# Nanobody substitutions against CD209 antigen-like protein E

The target is CD209 antigen-like protein E from Cyprinoidei, possibly a single domain of it: MKNWSDSRQFCRDHGADLVIIKSKEKQSRVYSFIKENMGVSVWIGLSDIEIEGNMKWVDNSPLKEGFWLKGEPNDNGGNEDCVLMNTNPDLNNWNDISCSEKGRILCE

The starting binder is a nanobody, numbered sequentially rather than by an antibody scheme: QVQLQESGGGLVQAGGSLRLSCAASGNTSLIYFMGWYRQAPGKEREFVAGISVFGPRYADSVKGRFTISRDNAKNTVYLQMNSLKPEDTAVYYCAAFVVFSENAYWGQGTQVTVSS

The predicted pose of the binder on its target:
């Protein structure tokens, strides 16, 4: 398991990047994959590392609509936040956590 | 646990086409990404094209000329290379990412040579 930045670097070292989710259809496909094959939370390619409070995808596009857990995103004390998708059975399963936490890699 | 075998390389004249294949064996159900990389003499290995369960991706240098596809029944990815140029000359390697692995699996490579 790696932090968000190291996870992204692994993907980029192999010509990929962390998974991007801009549609409900993509969210469903990613959720089904991690539920059926991994059973654990994964990093997705969304963070506010560049500008605190401003979530942006690894392709530099801004976040428009997210699939957040109830009560997320929250004010985590102003540190850099990165996004995990967990295995919660509904499709609103993103959580923002510290980018220094450890998570599983999913490249695309 | 995963073995990759490339095929389909060879000699071709500029403007020609080749189709590379990469067949996976072993624990193939755990593969979530397969990609093609290339290395020319004296250069670093570079990404060419990849395909995950979420769709294909291409390096800028090959967009519009190369197409990656996957046959899930055969656990094989294909790289259709059209409009080949001498600068596409390289050894082409297949790689796979497997769930929970923090290392890629690599094939042995197949030579592609494009003559002018």
């Amino acid at each position: 398991m790696k932090n968000w930045s190291d996870s992204r670097q692994f993907c980029r070292d192999h010509g990929a990047d962390l998974v991007i989710i801009k549609s409900k259809e993509k969210q469903s496909r990613v959720y089904s994959f991690i539920k059926e094959n991994m059973g654990v939370s994964v990093w997705i390619g969304l963070s506010d590392i560049e500008i605190e409070g401003n979530m942006k995808w690894v392709d530099n596009s801004p976040l428009k609509e997210g699939f957040w857990l109830k009560g997320e995103p929250n004010d985590n004390g102003g540190n850099e936040d990165c996004v995990l998708m967990n295995t919660n059975p509904d499709l609103n399963n993103w959580n923002d956590i510290s980018c220094s936490e450890k998570g599983r890699i999913l490249c695309e | 646990q995963v073995q990759l075998q490339e095929s389909g390389g060879g000699l071709v004249q500029a403007g020609g086409s080749l189709r590379l294949s990469c067949a996976a064996s072993g624990n193939t159900s755990l593969i979530y990404f397969m990609g093609w990389y290339r290395q020319a003499p004296g250069k670093e290995r570079e990404f060419v094209a990849g395909i995950s369960v979420f769709g294909p991706r291409y390096a800028d240098s090959v967009k519009g000329r190369f197409t990656i596809s996957r046959d899930n029944a055969k656990n094989t990815v294909y790289l259709q290379m059209n409009s080949l140029k001498p600068e596409d000359t390289a050894v082409y390697y297949c790689a796979a990412f497997v769930v929970f692995s923090e290392n890629a699996y690599w094939g042995q490579g197949t030579q592609v040579t494009v003559s002018s």

Every structure and outcome here is a computed prediction, not a laboratory measurement.

Design 1. The starting binder, our first parent, receives Ser29Arg, Tyr32Ser and Phe100Ser. In CDR1, Ser29 grazes target Asn37, and Tyr32 rests against target Phe33, Leu106 and Cys107. In CDR3, Phe100 meets target Met38, Val40 and Arg104. Is the variant predicted to bind more strongly or more weakly? Result: More weakly, so the parent stays. No reliable pose emerges. Losing the Tyr32 ring may leave a hydrophobic patch uncovered.

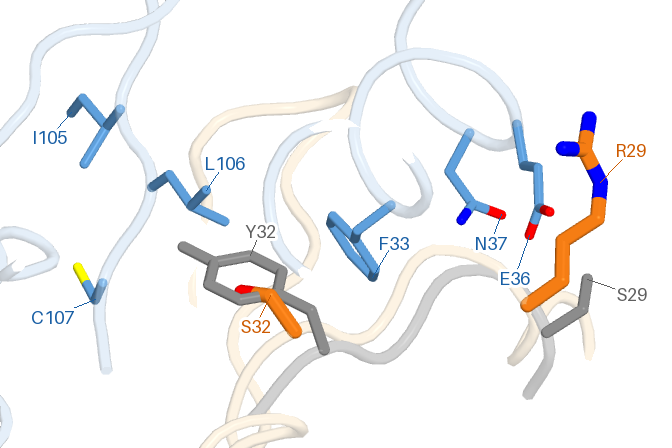
Tyr32Ser and Ser29Arg near target Phe33, Asn37, Leu106 and Cys107, with old side chains gray, new ones orange and target residues blue. The close-ups each come from a single predicted structure, whose polar contacts are dashed; the description keeps to bonds found in a majority of the models.

Design 2. The substitutions are Phe33Trp, Ser52Glu and Phe97Ser. Binder Phe33 has no lasting contact, Ser52 in CDR2 brushes target Glu108, and Phe97 lies against target His14 and Cys107. What would you anticipate for binding? Result: A large predicted decline, and the parent stands. The binder's placement is uncertain. Plausibly Glu52 repels target Glu108, while serine gives up the nonpolar contact at 97.

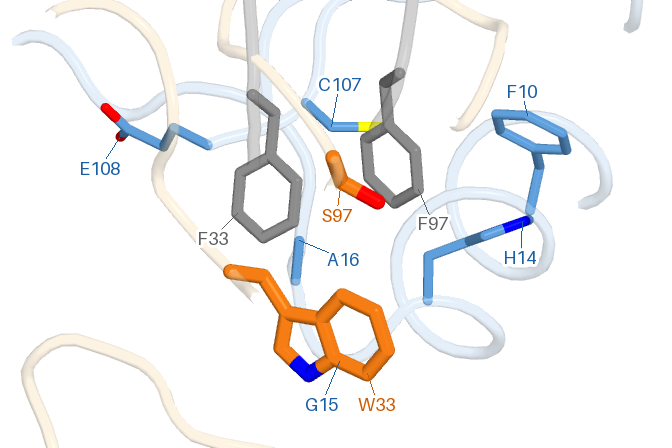
Phe97Ser and Phe33Trp beside target His14, Ala16, Cys107 and Glu108.

Design 3. This combines Tyr32Trp, Phe54Trp and Glu102Lys. Tyr32 covers target Phe33, Leu106 and Cys107, and Phe54 nestles among target Val19, Lys26, Val30, Phe33 and Leu106. Glu102 hydrogen-bonds to the target's Met1 backbone and touches its Lys2. Is the change neutral? Result: No, it is predicted to be highly detrimental and is dropped. Docking is unresolved. The tryptophans may be too bulky, and Lys102 may repel target Lys2.

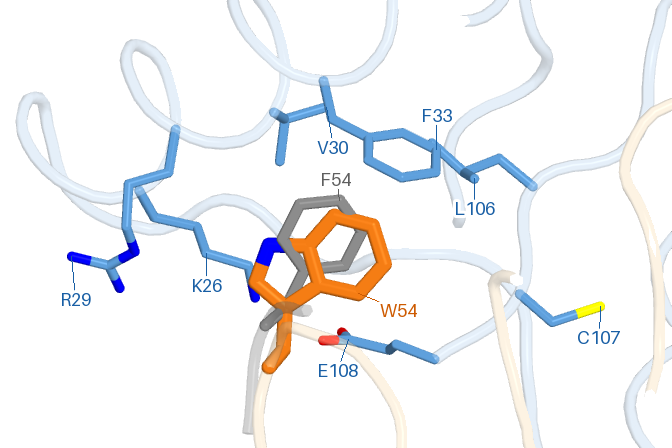
Phe54Trp among target Lys26, Val30, Phe33 and Leu106.

Design 4. CDR3 receives Phe97Leu, Phe100Gly and Asn103Glu. Phe97 contacts target His14 and Cys107, Phe100 contacts target Met38, Val40 and Arg104, and Asn103 skims target Phe10. Which word describes the predicted consequence? Result: Improvement, and a large one. This becomes the parent. Leu97 keeps both partners and adds target Phe10, while Gly100 only grazes target Arg104 and Glu103 still skims Phe10. Binder Phe54 gains target Arg29, and framework Trp106 leaves target His14. Leucine may fit better and glycine may relax the loop, but no substitution can be credited separately.

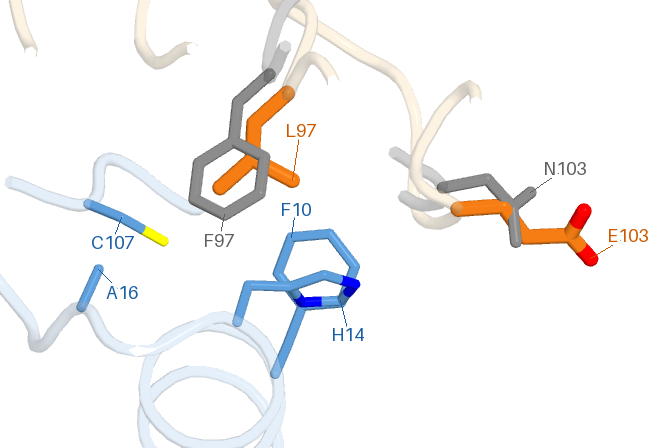
Phe97Leu and Asn103Glu near target Phe10, His14 and Cys107.

Design 5. The new parent takes Phe33Asp, Arg57Thr and Gly100Leu. Binder Phe33 now lies against target Ala16 and Glu108. Arg57 touches that alanine and hydrogen-bonds to the Glu108 backbone, while Gly100 is just within reach of target Arg104. Does predicted binding weaken or strengthen? Result: It weakens sharply, so the parent is kept. There is no dependable pose. Threonine is probably too short for arginine's hydrogen bond, and Asp33 brings negative charge toward target Glu108.

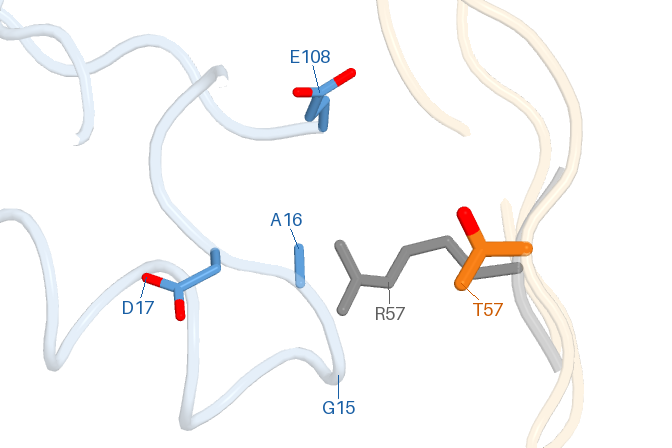
Arg57Thr beside target Gly15, Ala16 and Glu108.

Design 6. Next come Phe33Gly, Glu103Gly and Ala104Val. Binder Phe33 covers target Ala16 and Glu108, Glu103 brushes target Phe10, and Ala104 sits against target His14. Is this a stronger or a weaker binder than the parent? Result: Much weaker in the prediction, and it is set aside. The complex is poorly defined. Glycine removes the ring's contact surface at 33, and branched valine may crowd target His14.

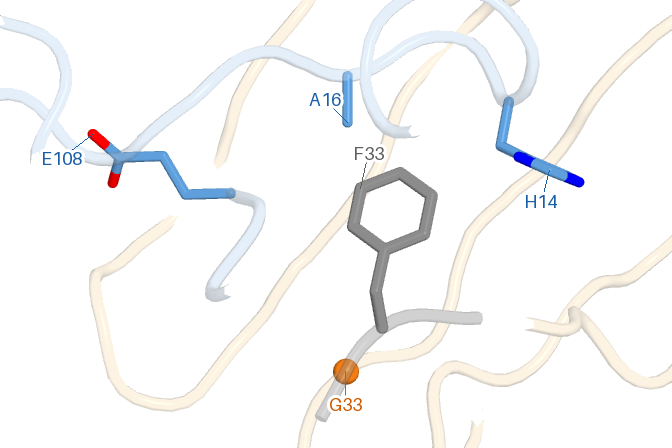
Phe33Gly near target His14, Ala16 and Glu108.

Design 7. This one carries Ser52His, Glu102Val and Ala104Met. Ser52 touches target Glu108, and Ala104 touches target His14. Glu102 hydrogen-bonds to the target's Met1 backbone and now forms a salt bridge with its Lys2. What outcome would you expect? Result: A steep predicted decline, leaving the parent in place. No trustworthy pose is found. Valine cannot form the salt bridge, and histidine and methionine may overfill small spaces.

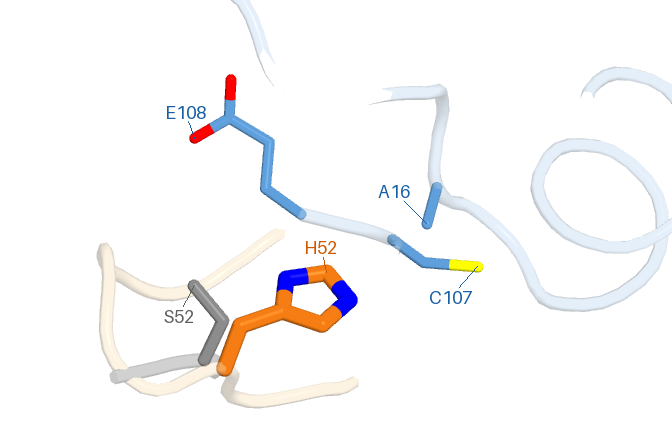
Ser52His beside target Ala16, Cys107 and Glu108.

Design 8. The substitutions are Tyr32Arg, Ser52Arg and Gly100Phe. Tyr32 lies on target Phe33, Leu106 and Cys107, Ser52 meets target Glu108, and Gly100 skims target Arg104. Are they neutral for binding? Result: No, they are predicted to be very harmful and are discarded. The binder cannot be placed reliably. Charged Arg32 probably suits the hydrophobic patch poorly. Restoring Phe100 does not rescue the design, although that ring made contacts in the starting binder.

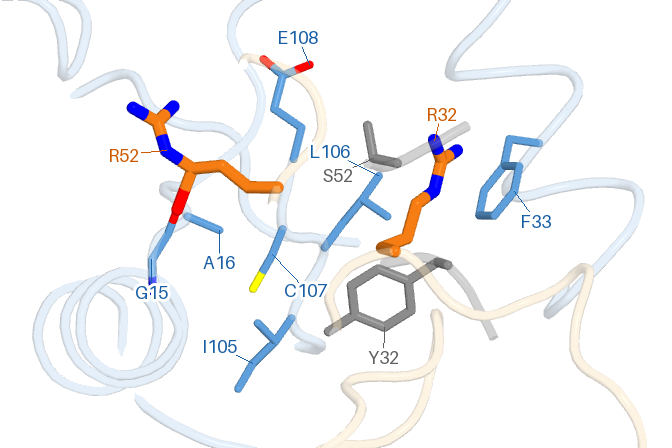
Tyr32Arg and Ser52Arg near target Phe33, Leu106, Cys107 and Glu108.

Design 9. Consider Ser29Val, Phe33Asp and Val53Leu. Ser29 grazes target Asn37, and binder Phe33 contacts target Ala16 and Glu108. Val53 touches target Phe33 and makes a backbone hydrogen bond to target Arg29. What word sums up the predicted effect? Result: Decline, so the parent remains. Val29 and Leu53 preserve their predecessors' contacts, but Asp33 holds none steadily. Binder Phe54 loses target Val19, and Arg57 loses its bond to target Glu108. New contacts, from Leu30 to target Asn37 and from framework Tyr37 and Phe47 to target His14, apparently do not compensate. Losing the ring at 33 is a likely cause.

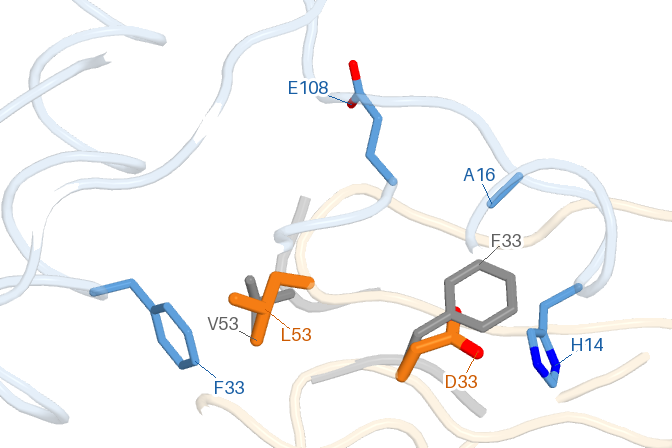
Val53Leu and Phe33Asp near target Ala16, Phe33 and Glu108.

Design 10. Here we have Ser29His, Phe33Tyr and Leu97Val. Ser29 brushes target Asn37, binder Phe33 meets target Ala16 and Glu108, and Leu97 spans target Phe10, His14 and Cys107. Do they weaken or strengthen binding? Result: They greatly weaken predicted binding and are not kept. His29 has no stable partner. Tyr33 adds target Gly15, and binder Tyr32 and Tyr37 gain hydrogen bonds to the target backbone. However, Val97 retains only Phe10, and Val99 loses target Phe33 and Met38. Valine seems too short at 97, and the extra hydrogen bonds may not offset the lost packing.

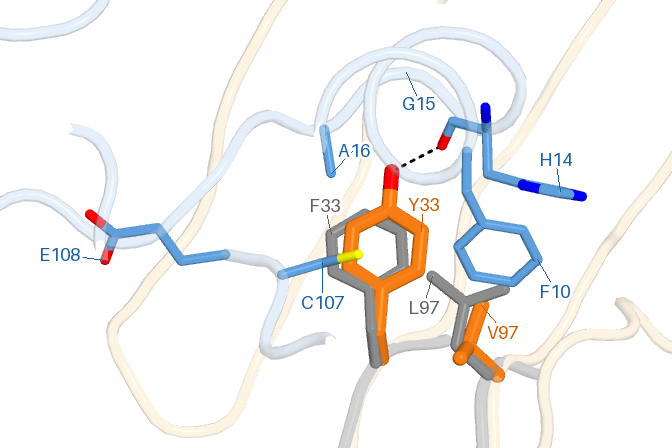
Phe33Tyr and Leu97Val near target Phe10, His14, Gly15, Cys107 and Glu108.

Design 11. The parent receives Ser29Gln, Ser52Arg and Leu97Arg. The serines sit by target Asn37 and Glu108 respectively, and Leu97 lies among target Phe10, His14 and Cys107. Is binding expected to be stronger or weaker? Result: Far weaker, so the parent continues. The pose is uncertain. Arg97 would push a charge into a largely nonpolar site, which is probably costly.

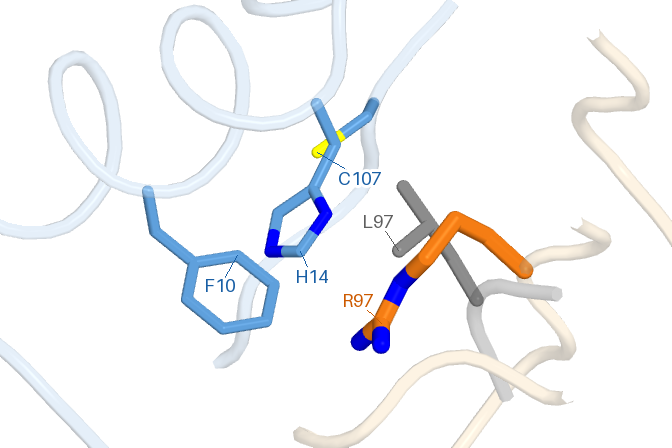
Leu97Arg facing target Phe10, His14 and Cys107.

Design 12. This combines Ser29Thr, Leu97Tyr and Glu102Gly. Ser29 skims target Asn37, Leu97 contacts target Phe10, His14 and Cys107, and Glu102 holds target Met1 and Lys2. What would you anticipate? Result: A large fall in predicted binding, with no change of parent. No clear docking emerges. Glycine removes the salt bridge. A ring could be accommodated at 97 in the starting binder, but tyrosine's hydroxyl may be hard to bury.

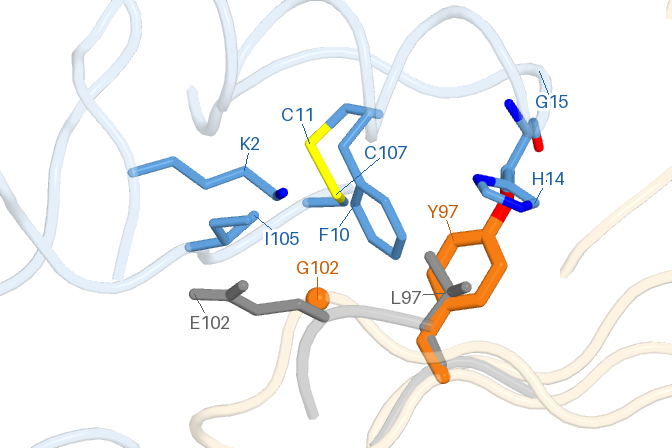
Leu97Tyr and Glu102Gly near target Lys2, Phe10, His14 and Cys107.

Design 13. The substitutions are Leu30Ser, Met34Thr and Ser101Val. Leu30 and Met34 in CDR1 have no lasting target contact, and Ser101 in CDR3 only grazes target Phe10. Is the change neutral? Result: No, it is predicted to be beneficial, and this becomes the parent. The new residues touch the target no more than the old ones. Elsewhere, Phe54 contacts target Phe33, as it did at the start, and Glu102 gains target Ile105. Direct contacts at the substituted positions do not explain the gain, which may reflect altered loop shape.

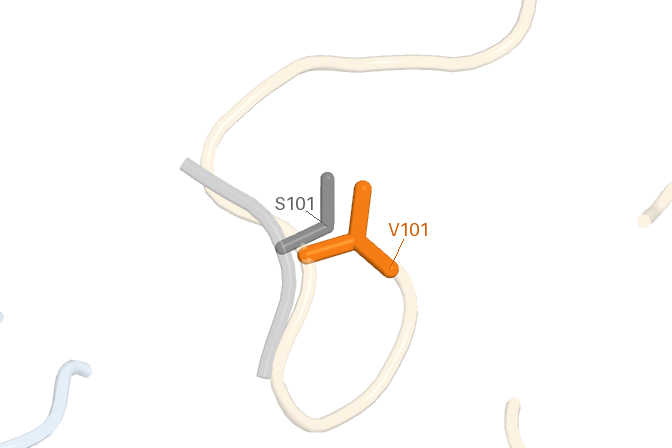
Ser101Val, with no target residue close enough to be drawn.

Design 14. This parent takes Tyr32Phe, Ser52Arg and Arg57Lys. Tyr32 covers target Phe33, Leu106 and Cys107, and Ser52 meets target Glu108. Arg57 touches target Ala16 and bonds to the Glu108 backbone. Which word fits the predicted consequence? Result: Decline, a large one, so the parent stays. Phe32 and Arg52 keep the same partners, while Lys57 gives up arginine's contacts and bonds to the target's Gly15 backbone. Positive charge alone may not suffice at 57, though the other substitutions could share the blame.

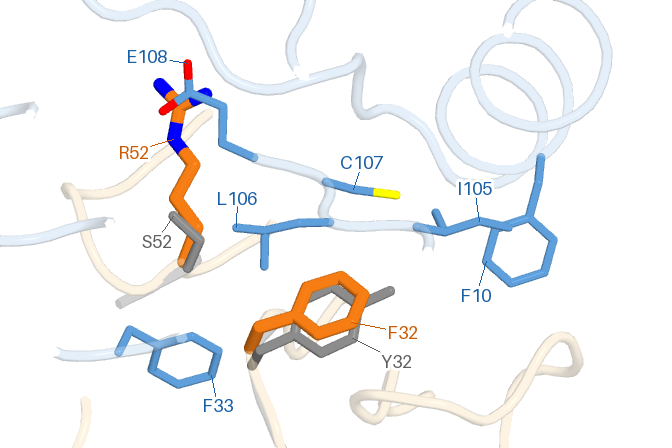
Tyr32Phe and Ser52Arg near target Phe33, Leu106, Cys107 and Glu108.

Design 15. Take Ser52Gly, Leu97Glu and Ala104Leu. Ser52 contacts target Glu108, Leu97 contacts target Phe10, His14 and Cys107, and Ala104 also meets His14. Does binding weaken or strengthen? Result: It is predicted to weaken severely, and the parent is retained. The binder's position is unresolved. Burying a carboxylate at 97 is probably unfavorable, and Leu104 may be too large.

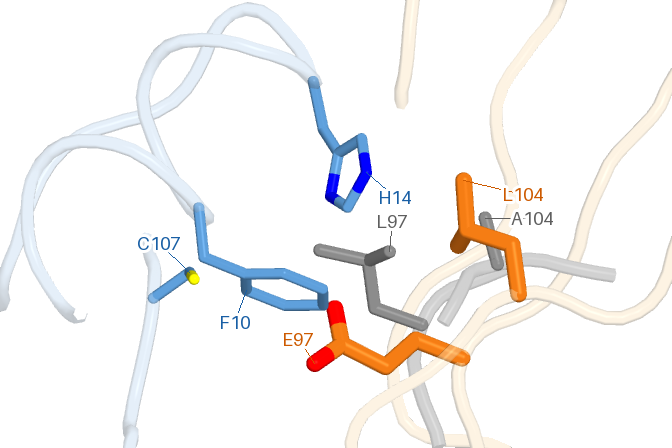
Leu97Glu and Ala104Leu beside target Phe10, His14 and Cys107.

Design 16. CDR2 receives Ser52Lys, Val53Leu and Phe54Tyr. Ser52 touches target Glu108, and Val53 meets target Arg29 and Phe33. Phe54 is surrounded by target Val19, Lys26, Arg29, Val30, Phe33 and Leu106. Is this a stronger or a weaker binder? Result: A much weaker one by prediction, so it is dropped. No reliable pose forms. Leu53 kept its contacts in design 9, so suspicion falls more on a long lysine at 52 or a hydroxyl entering the Phe54 pocket.

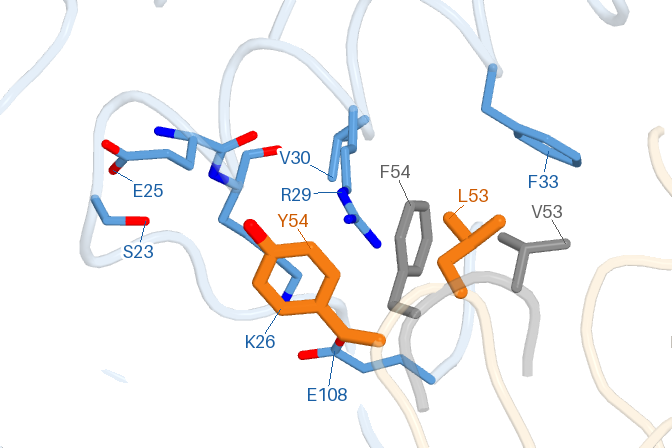
Phe54Tyr and Val53Leu near target Lys26, Arg29, Val30 and Phe33.

Design 17. The substitutions are Phe54Leu, Glu103Trp and Ala104Val. Phe54 fills the pocket around target Val30, Phe33 and Leu106, Glu103 brushes target Phe10, and Ala104 rests on target His14. What outcome would you expect? Result: A large predicted decline, and the parent stands. Docking is again uncertain. Leucine may underfill the pocket, while the larger CDR3 residues may crowd the target.

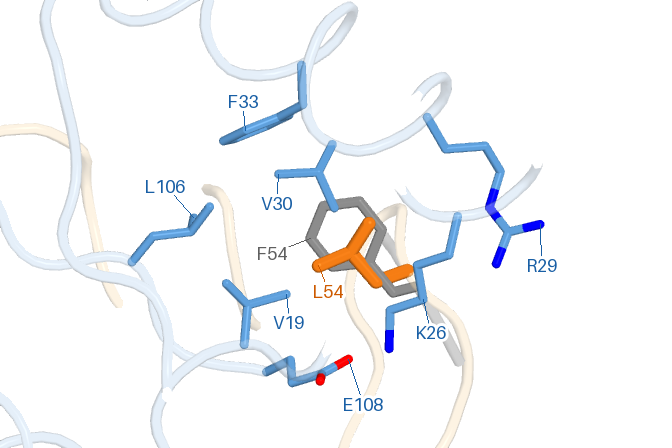
Phe54Leu among target Val19, Val30, Phe33 and Leu106.

The best overall is design 13, which carries Leu30Ser, Met34Thr, Phe97Leu, Phe100Gly, Ser101Val and Asn103Glu. It has a confidently modelled interface and is predicted to bind far better than the starting binder: QVQLQESGGGLVQAGGSLRLSCAASGNTSSIYFTGWYRQAPGKEREFVAGISVFGPRYADSVKGRFTISRDNAKNTVYLQMNSLKPEDTAVYYCAALVVGVEEAYWGQGTQVTVSS

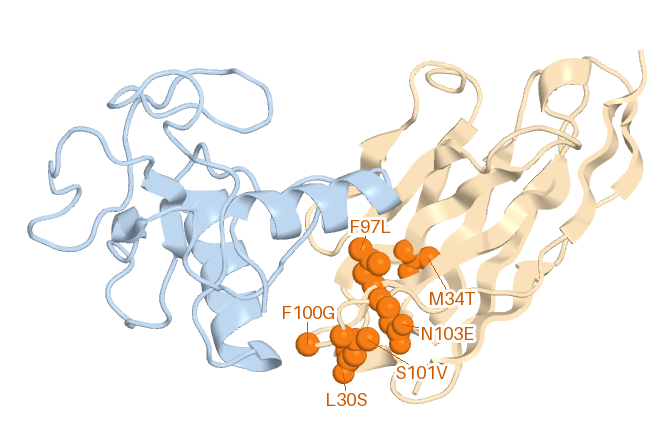
The final complex, with the target pale blue, the binder pale orange and side chains that differ from the start as orange spheres.

What does this target want? Substitutions always came in groups, so preferences at single positions are inferences. The predictions favor nonpolar cover for the target's Phe33 and Leu106 region, supplied by binder Tyr32, Val53, Phe54 and Val99. They favor leucine at 97, against target Phe10, His14 and Cys107, and phenylalanine at binder position 33, over target Ala16 and Glu108.

Around these, they favor Arg57 bonding to the target's Glu108 backbone, Glu102 pairing with target Lys2, and framework Tyr37 and Phe47 meeting target His14 and Gly15. Small residues suit the binder at Ser52, Gly100 and Ala104, although glycine at 52 appeared only in a design predicted to be much weaker.

The predictions argue against charge at 32, 33 or 97, shortening Leu97, replacing Phe54 or Arg57, removing the acid at 102, and adding bulk at 52 or 104.